# Designing a minibinder against a dodecin domain

The target is a dodecin domain-containing protein.

Target sequence: MAIVKTSDIVGSSPKGWEDAVRAAVERASRTLIGLQEVEVTRLNAKIEGGNIVEYRAHVKIHFLLDEELPLHE

Starting binder sequence: SRIKIRPPPPQDVDLDIEGLTPEELERLIRIFEEQLKELPDSTRFDEEQREAFAAFLRATIEALKEALERAS

A model of the two together, with the target as the first chain:
């Protein structure tokens, strides 16, 4: 029986929200194994003078606990 | 192995756009319209994920257009 846990991470990027989500997933992948699902819970941005300085993606990462972790894919 | 990505529901657009000039609002609209045009070429997301992300971009553009109308 696998147990799924969640973790909240904020990804950021100067390029766009897709890239901000990718950054969050990459960051989570460095520390977590068994990533199952990424739930985007909030998207926002830092705006200065009509320019987007930073895209932010708030995500909830769903992953397996250590006892049920598969080998790296 | 693909990680399933669920976008937020298309509701609250959380951008601080109050006080932007019409020119600044138009610039943001162009930026997001360009991103929407490029989204079909993304290889990081599957078609369902791209469609959901596009819906968010469209909602954002609509909110900006409404703000532009108020500022004009």
């Amino acid at each position: 029986m696998a147990i799924v846990k969640t973790s909240d991470i904020v990804g950021s990027s100067p390029k766009g929200w897709e890239d901000a989500v990718r950054a969050a997933v990459e960051r989570a992948s460095r520390t977590l194994i068994g990533l199952q699902e990424v739930e985007v819970t909030r998207l926002n941005a830092k705006i200065e003078g009509g320019n987007i300085v930073e895209y932010r993606a708030h995500v909830k990462i769903h992953f397996l606990l250590d006892e049920e972790l598969p080998l790296h894919e | 192995s693909r990680i399933k990505i669920r976008p937020p529901p298309p509701q609250d657009v959380d951008l601080d756009i109050e006080g932007l000039t019409p020119e600044e609002l138009e610039r943001l609209i162009r930026i997001f319209e360009e991103q929407l045009k490029e989204l079909p070429d993304s290889t990081r997301f599957d078609e369902e994920q791209r469609e959901a992300f596009a819906a968010f971009l469209r909602a954002t553009i609509e909110a900006l257009k409404e703000a532009l109308e108020r500022a004009s």

All structures and outcomes here are computed predictions about the binding interface, not measurements.

## 1. Leucine 20

The binder's Leu20 sits in a loop and grazes the target's Gly50. What does swapping leucine 20 to isoleucine do?

The swap scores below the starting design, which remains the incumbent. Ile20 brushes the target's Ile47 instead. New polar contacts appear elsewhere, but the binder's Pro8 leaves target Leu43, so the differently branched side chain may shift how the binder sits.

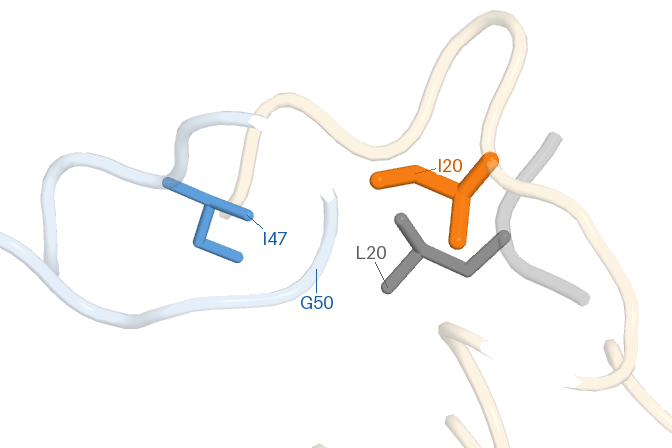
Leucine 20 to isoleucine near target Ile47 and Gly50, with the old side chain gray, the new one orange and target residues blue. Here and below, any dashes link polar atoms that lie close in one sampled model; the description keeps to bonds found in a majority of the models.

## 2. Lysine 4, arginine 6 and leucine 15

On the binder's strand, Lys4 and Arg6 hydrogen-bond to the target's backbone, and Arg6 forms salt bridges with target Glu37 and Glu39. Loop residue Leu15 rests on target Trp17, Asn44, Ala45 and Ile47. How do lysine 4 to leucine, arginine 6 to methionine and leucine 15 to tyrosine fare together?

They come out far behind, and the prediction cannot place the binder reliably. Lost charge pairing or crowding by the tyrosine could be responsible.

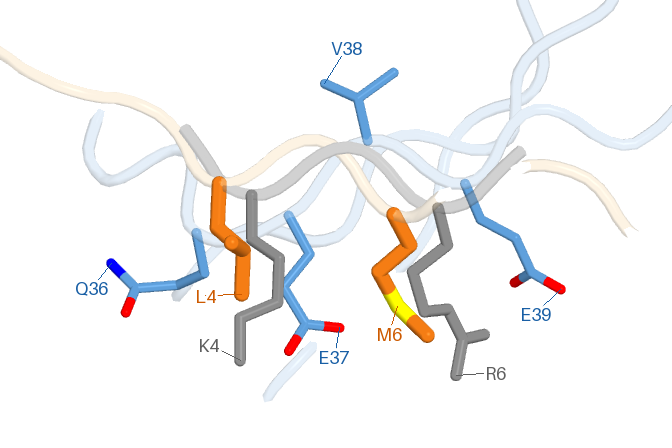
Arginine 6 to methionine and lysine 4 to leucine beside target Gln36, Glu37, Val38 and Glu39.

## 3. Phenylalanine 56

In the binder's second helix, Phe56 lies against target Trp17 and Leu43. What follows from phenylalanine 56 to histidine?

Predicted affinity is higher, and this design becomes the incumbent. His56 keeps both partners, while the binder's Lys4 gains a backbone hydrogen bond with target Gln36 and its Asp14 settles against target Arg42. A smaller, more polar ring may let the binder seat better.

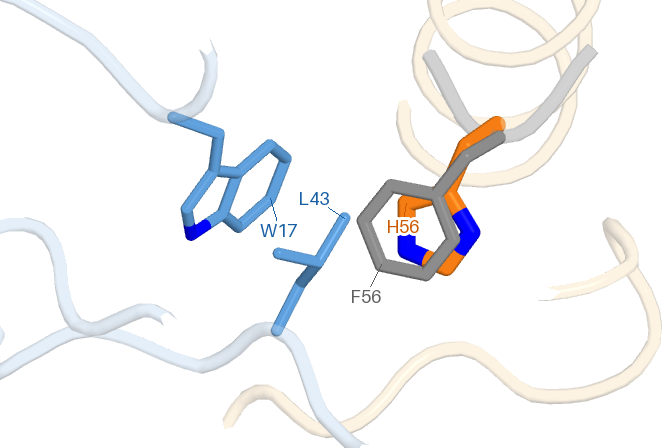
Phenylalanine 56 to histidine with target Trp17 and Leu43.

## 4. Phenylalanine 53

One turn away, the binder's Phe53 covers target Trp17, Glu18 and Val21. What about phenylalanine 53 to asparagine?

The predicted effect is strongly negative. Asn53 makes no lasting contact with the target, probably because a short polar amide cannot cover this largely hydrophobic patch.

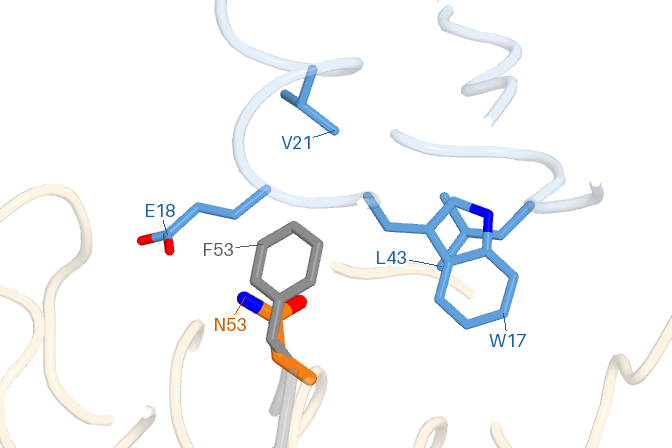
Phenylalanine 53 to asparagine with target Trp17, Glu18, Val21 and Leu43.

## 5. Glutamate 24

Glu24, in the binder's first helix, leans on the target's loop at Gly49 and Gly50. Does glutamate 24 to tyrosine make a difference?

It scores about level with the incumbent and is not kept. Tyr24 meets the same glycines, which have no side chains and seem to offer a ring little extra.

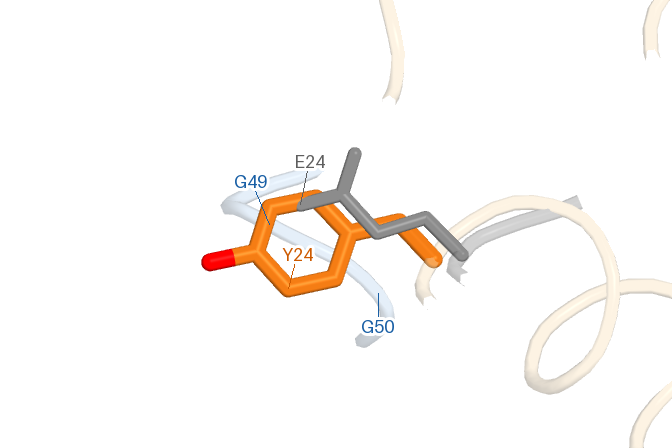
Glutamate 24 to tyrosine beside target Gly49 and Gly50.

## 6. Arginine 27

On the same helix, Arg27 hydrogen-bonds to the backbone of target Gly49. What does arginine 27 to alanine do?

Predicted affinity is essentially unchanged, and Arg27 stays. Ala27 rests against target Gly50. The lost bond may be worth little, as is common where water competes for the same groups.

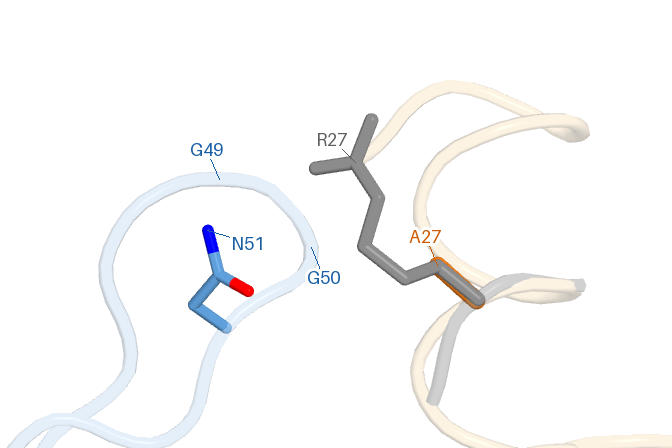
Arginine 27 to alanine near target Gly49, Gly50 and Asn51.

## 7. Phenylalanine 32

Phe32, in the binder's first helix, sits among target Trp17, Ile52 and Tyr55. How does phenylalanine 32 to tyrosine, which adds a hydroxyl, turn out?

It scores far below the incumbent, with no dependable bound arrangement. A likely reason is that the hydroxyl finds neither room nor a hydrogen-bond partner in this hydrophobic site.

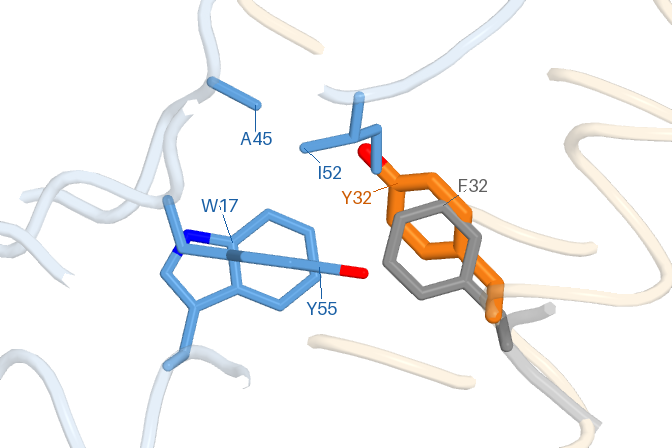
Phenylalanine 32 to tyrosine with target Trp17, Ala45, Ile52 and Tyr55.

## 8. Glutamine 35

A turn further along, the binder's Gln35 touches and hydrogen-bonds to target Tyr55. What comes of glutamine 35 to histidine?

The swap comes out ahead in the prediction and joins His56 in the incumbent. His35 keeps both interactions with Tyr55, and the binder's Phe53 now reaches target Leu43. A rigid ring may provide the same bond with better packing than a flexible amide.

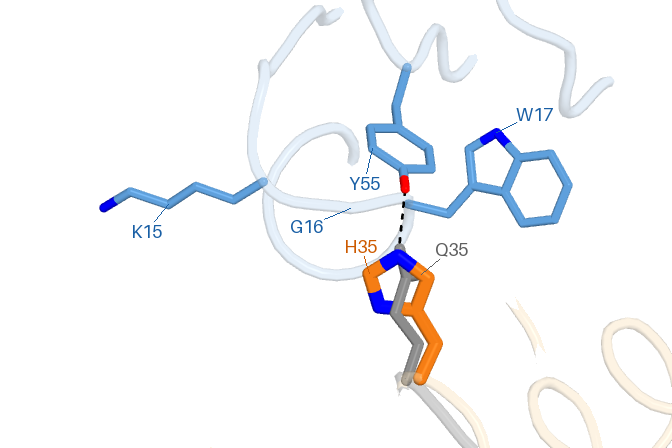
Glutamine 35 to histidine near target Lys15, Gly16, Trp17 and Tyr55.

## 9. Isoleucine 17

The binder's loop residue Ile17 makes only glancing contact with target Ile47. What is the effect of isoleucine 17 to histidine?

Predicted affinity is much lower. His17 has no stable partner on the target. The binder's Val13 gains contacts, but its Leu15, Leu28 and Phe32 lose target Asn44, Ile52 and Tyr55, respectively. This suggests that Ile17 helps hold other interface residues in place.

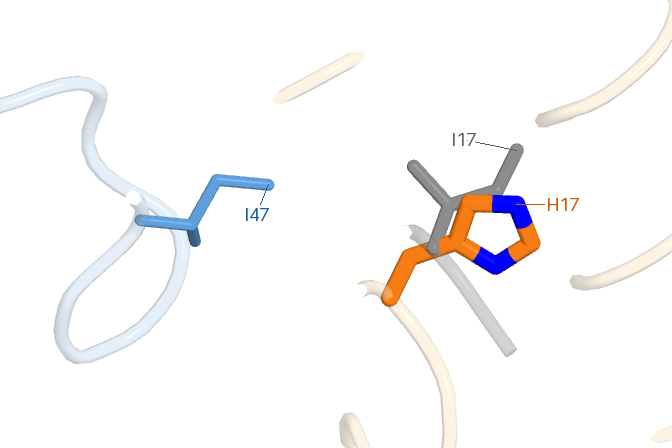
Isoleucine 17 to histidine beside target Ile47.

## 10. Lysine 4, isoleucine 17 and isoleucine 31

The binder's Lys4 pairs with the backbone of target Gln36 and Val38, and its Ile17 grazes target Ile47. Its first-helix Ile31 skims target Gly50, Ile52 and Tyr55. What happens with lysine 4 to arginine, isoleucine 17 to histidine and isoleucine 31 to glutamine?

The combined predicted effect is negative. Arg4 keeps the backbone pairing and adds a salt bridge to target Glu37, and Gln31 bonds to the backbone of target Gly50 and Ile52. His17 again lacks a steady contact. The loss is smaller than with His17 alone, so the other swaps may partly compensate.

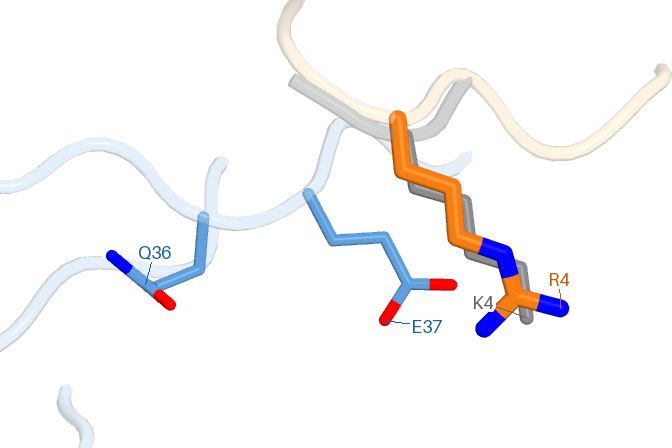
Lysine 4 to arginine with target Gln36 and Glu37.

## 11. Arginine 6, glutamate 24 and arginine 27

The binder's Arg6 bridges to target Glu37 and Glu39 and pairs with the backbone of Val38 and Val40. Its Glu24 meets target Gly49 and Gly50, while its Arg27 now only brushes Gly50 and Asn51. Where do arginine 6 to glutamine, glutamate 24 to lysine and arginine 27 to glutamine lead?

The design falls far behind in the prediction. Lys24 and Gln27 hydrogen-bond to target Gly49 and Asn51, respectively, but Gln6 scarcely reaches the target's strand. Lost strand pairing is a plausible cause, though no swap is tested alone.

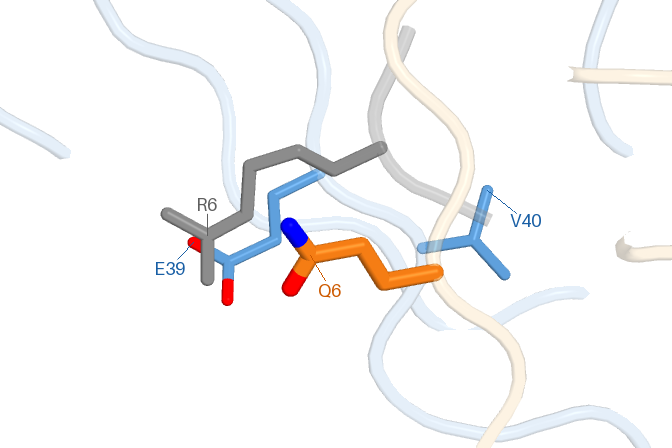
Arginine 6 to glutamine near target Glu39 and Val40, with the old binder overlaid on the new pose.

## 12. Leucine 57

Leu57, in the binder's second helix, presses on target Trp17. How does leucine 57 to tyrosine compare?

The predicted effect is about neutral, so Leu57 remains. Tyr57 contacts target Trp17 and Glu18 and hydrogen-bonds to both, while the binder's Ser42 loses its bond to Glu18 and its Phe53 leaves target Leu43. Gains and losses may cancel.

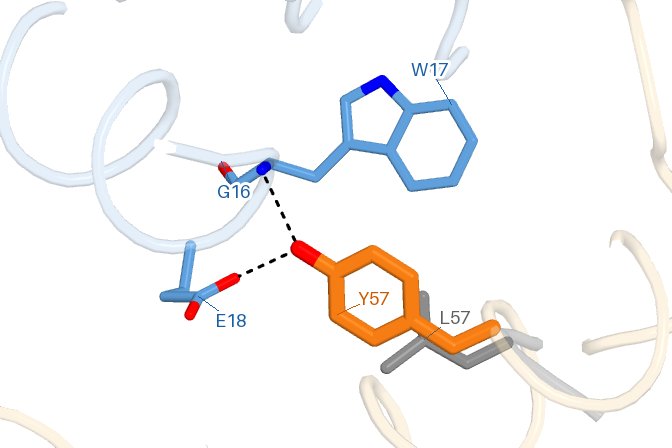
Leucine 57 to tyrosine with target Gly16, Trp17 and Glu18.

## 13. Aspartate 16, glutamate 24 and isoleucine 31

The binder's loop residue Asp16 grazes target Ile47, its Glu24 lies on target Gly49 and Gly50, and its Ile31 skims target Gly50, Ile52 and Tyr55. What do aspartate 16 to glutamate, glutamate 24 to isoleucine and isoleucine 31 to glutamine do together?

They score far below the incumbent. Glu16 holds no steady contact, Ile24 keeps only Gly50, and Gln31 bonds to the target's backbone. The binder's His35 leaves target Tyr55 for Gly16 and Glu18, which may account for part of the loss.

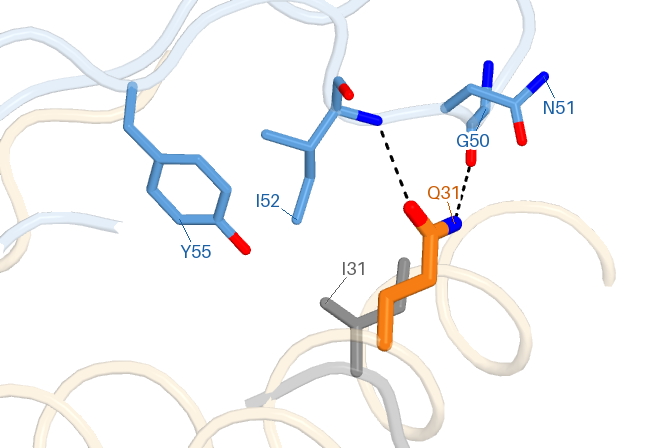
Isoleucine 31 to glutamine near target Gly50, Asn51, Ile52 and Tyr55.

## 14. Isoleucine 31

The binder's Ile31 touches target Gly50, Ile52 and Tyr55 only lightly. What does isoleucine 31 to glutamine do by itself?

Predicted affinity is lower. Gln31 again bonds to the backbone of Gly50 and Ile52, and the binder's His35 trades its bond with target Tyr55 for one with Glu18. His35 bonds to Glu18 in each trial with Gln31, so the glutamine's new bonds probably come at the price of disturbing its neighbor.

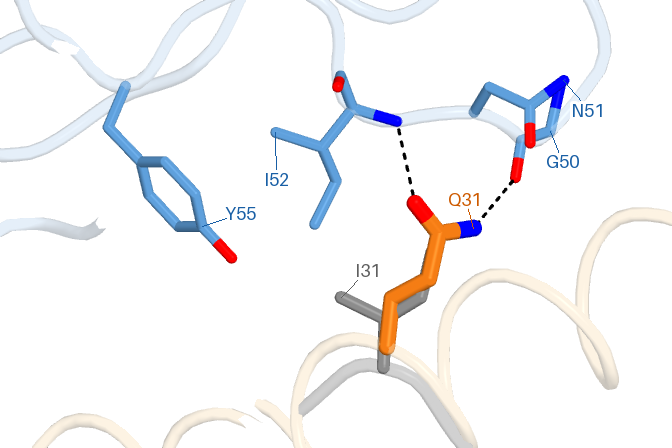
Isoleucine 31 to glutamine with target Gly50, Asn51, Ile52 and Tyr55.

## 15. Isoleucine 5, phenylalanine 32 and phenylalanine 45

The binder's strand residue Ile5 brushes target Val38 and Val40. Its Phe32 sits among target Trp17, Ile52 and Tyr55, and its loop residue Phe45 covers target Glu18 and Val21. How do isoleucine 5 to serine, phenylalanine 32 to tyrosine and phenylalanine 45 to histidine fare?

The predicted effect is large and negative, and the binder's placement becomes uncertain. Tyr32 alone does the same, so this trial says little about the other swaps.

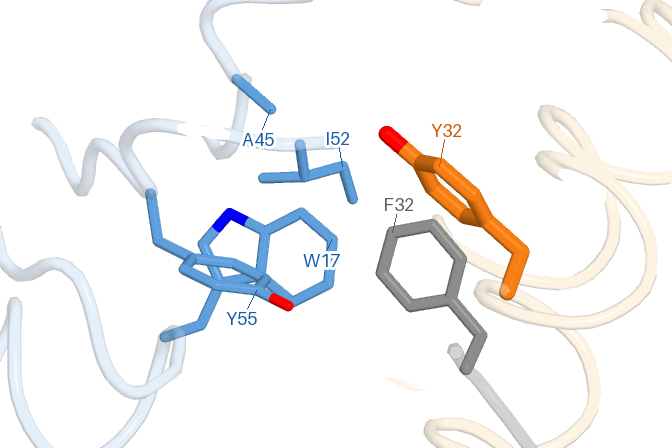
Phenylalanine 32 to tyrosine near target Trp17, Ala45, Ile52 and Tyr55.

## 16. Arginine 6, proline 7 and arginine 44

The binder's Arg6 pairs with the target's strand and bridges to its Glu37 and Glu39. In the binder's loops, Pro7 grazes target Val40, and Arg44 lies against target Glu18 and the like-charged Arg22. What results from arginine 6 to tyrosine, proline 7 to isoleucine and arginine 44 to tyrosine?

The design scores above the incumbent and replaces it. Tyr6 gives up the salt bridges but keeps the backbone bonds and lies on Glu39. Ile7 packs against Val40, and Tyr44 rests on Arg22 and hydrogen-bonds to target Glu26. Relieved repulsion and added packing may both help, but the credit cannot be divided.

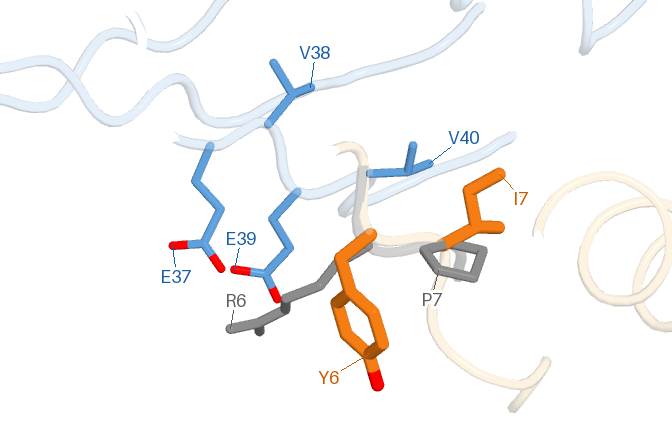
Arginine 6 to tyrosine and proline 7 to isoleucine along target Glu37, Val38, Glu39 and Val40.

## 17. Glutamate 24

The binder's Glu24 still leans on target Gly49 and Gly50. What does the shortening from glutamate 24 to aspartate do?

The prediction is roughly a tie, and Glu24 stays. Asp24 touches the same glycines, as tyrosine does, suggesting that this contact depends little on the side chain.

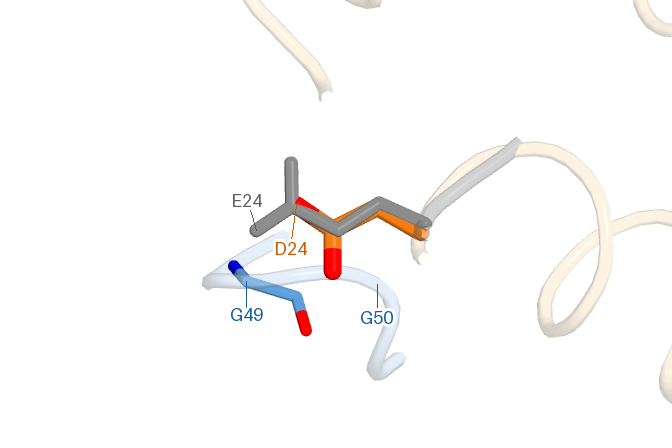
Glutamate 24 to aspartate beside target Gly49 and Gly50.

## 18. Phenylalanine 32

The ring of the binder's Phe32 contacts target Trp17, Ile52 and Tyr55. What about phenylalanine 32 to valine?

It comes out behind in the prediction. Val32 makes no consistent target contact, and the binder's Thr60 loses target Trp17. Valine is hydrophobic but apparently too short to fill the site.

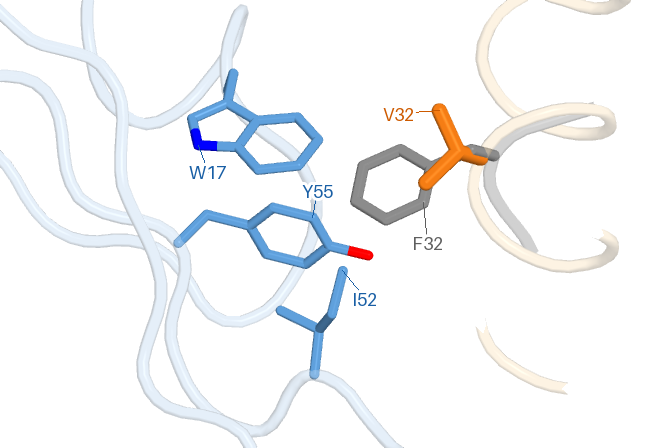
Phenylalanine 32 to valine with target Trp17, Ile52 and Tyr55.

## 19. Proline 8

Just past the binder's strand, Pro8 rests on target Val40. Does proline 8 to methionine change the result?

Predicted affinity stays about the same, and the swap is not kept. Met8 touches target Glu39 and Thr41 and forms a backbone hydrogen bond with Val40, while the binder's Tyr44 loses its bond to target Glu26. That loss, or a more flexible backbone, may offset the gains.

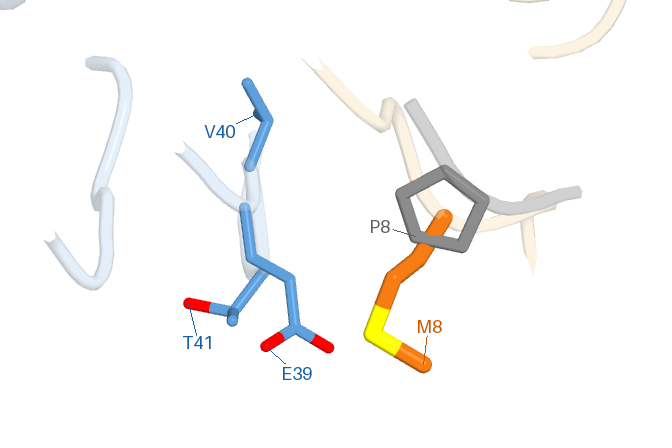
Proline 8 to methionine near target Glu39, Val40 and Thr41.

## What this target wants

The best design comes from trial 16 and scores far above the start, with a confidently predicted interface. It carries Tyr6, Ile7, His35, Tyr44 and His56.

Final binder sequence: SRIKIYIPPPQDVDLDIEGLTPEELERLIRIFEEHLKELPDSTYFDEEQREAFAAHLRATIEALKEALERAS

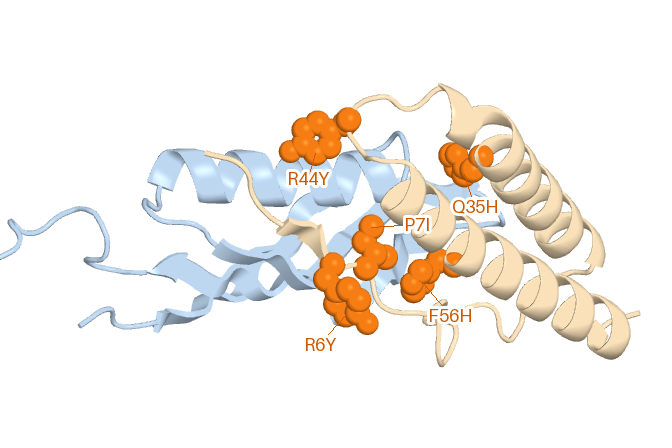
The final complex, with the target pale blue, the binder pale orange and side chains that differ from the start as orange spheres.

The predictions favor hydrophobic cover around the target's Trp17, Val21 and Ile52. The binder's Phe32 and Phe53 are central, with its Leu28, Phe45 and Leu57 alongside. They also favor backbone pairing from binder positions 4 and 6 to target Gln36, Val38 and Val40, which can persist without salt bridges.

Histidine suits binder position 35, against target Tyr55, and position 56, against target Leu43. The binder's Tyr6, Ile7 and Tyr44 are favored as a set, which also removes a positive charge beside target Arg22. Binder positions 8, 24, 27 and 57 tolerate the single swaps tried without clear gain.

In the binder, the predictions argue against adding a hydroxyl to Phe32 or shrinking it, placing a small polar residue at 53, making Ile17 or Ile31 polar, and changing leucine 20 to isoleucine. Even lightly touching hydrophobic residues can matter, and the predictions favor preserving their packing over adding hydrogen bonds at its expense.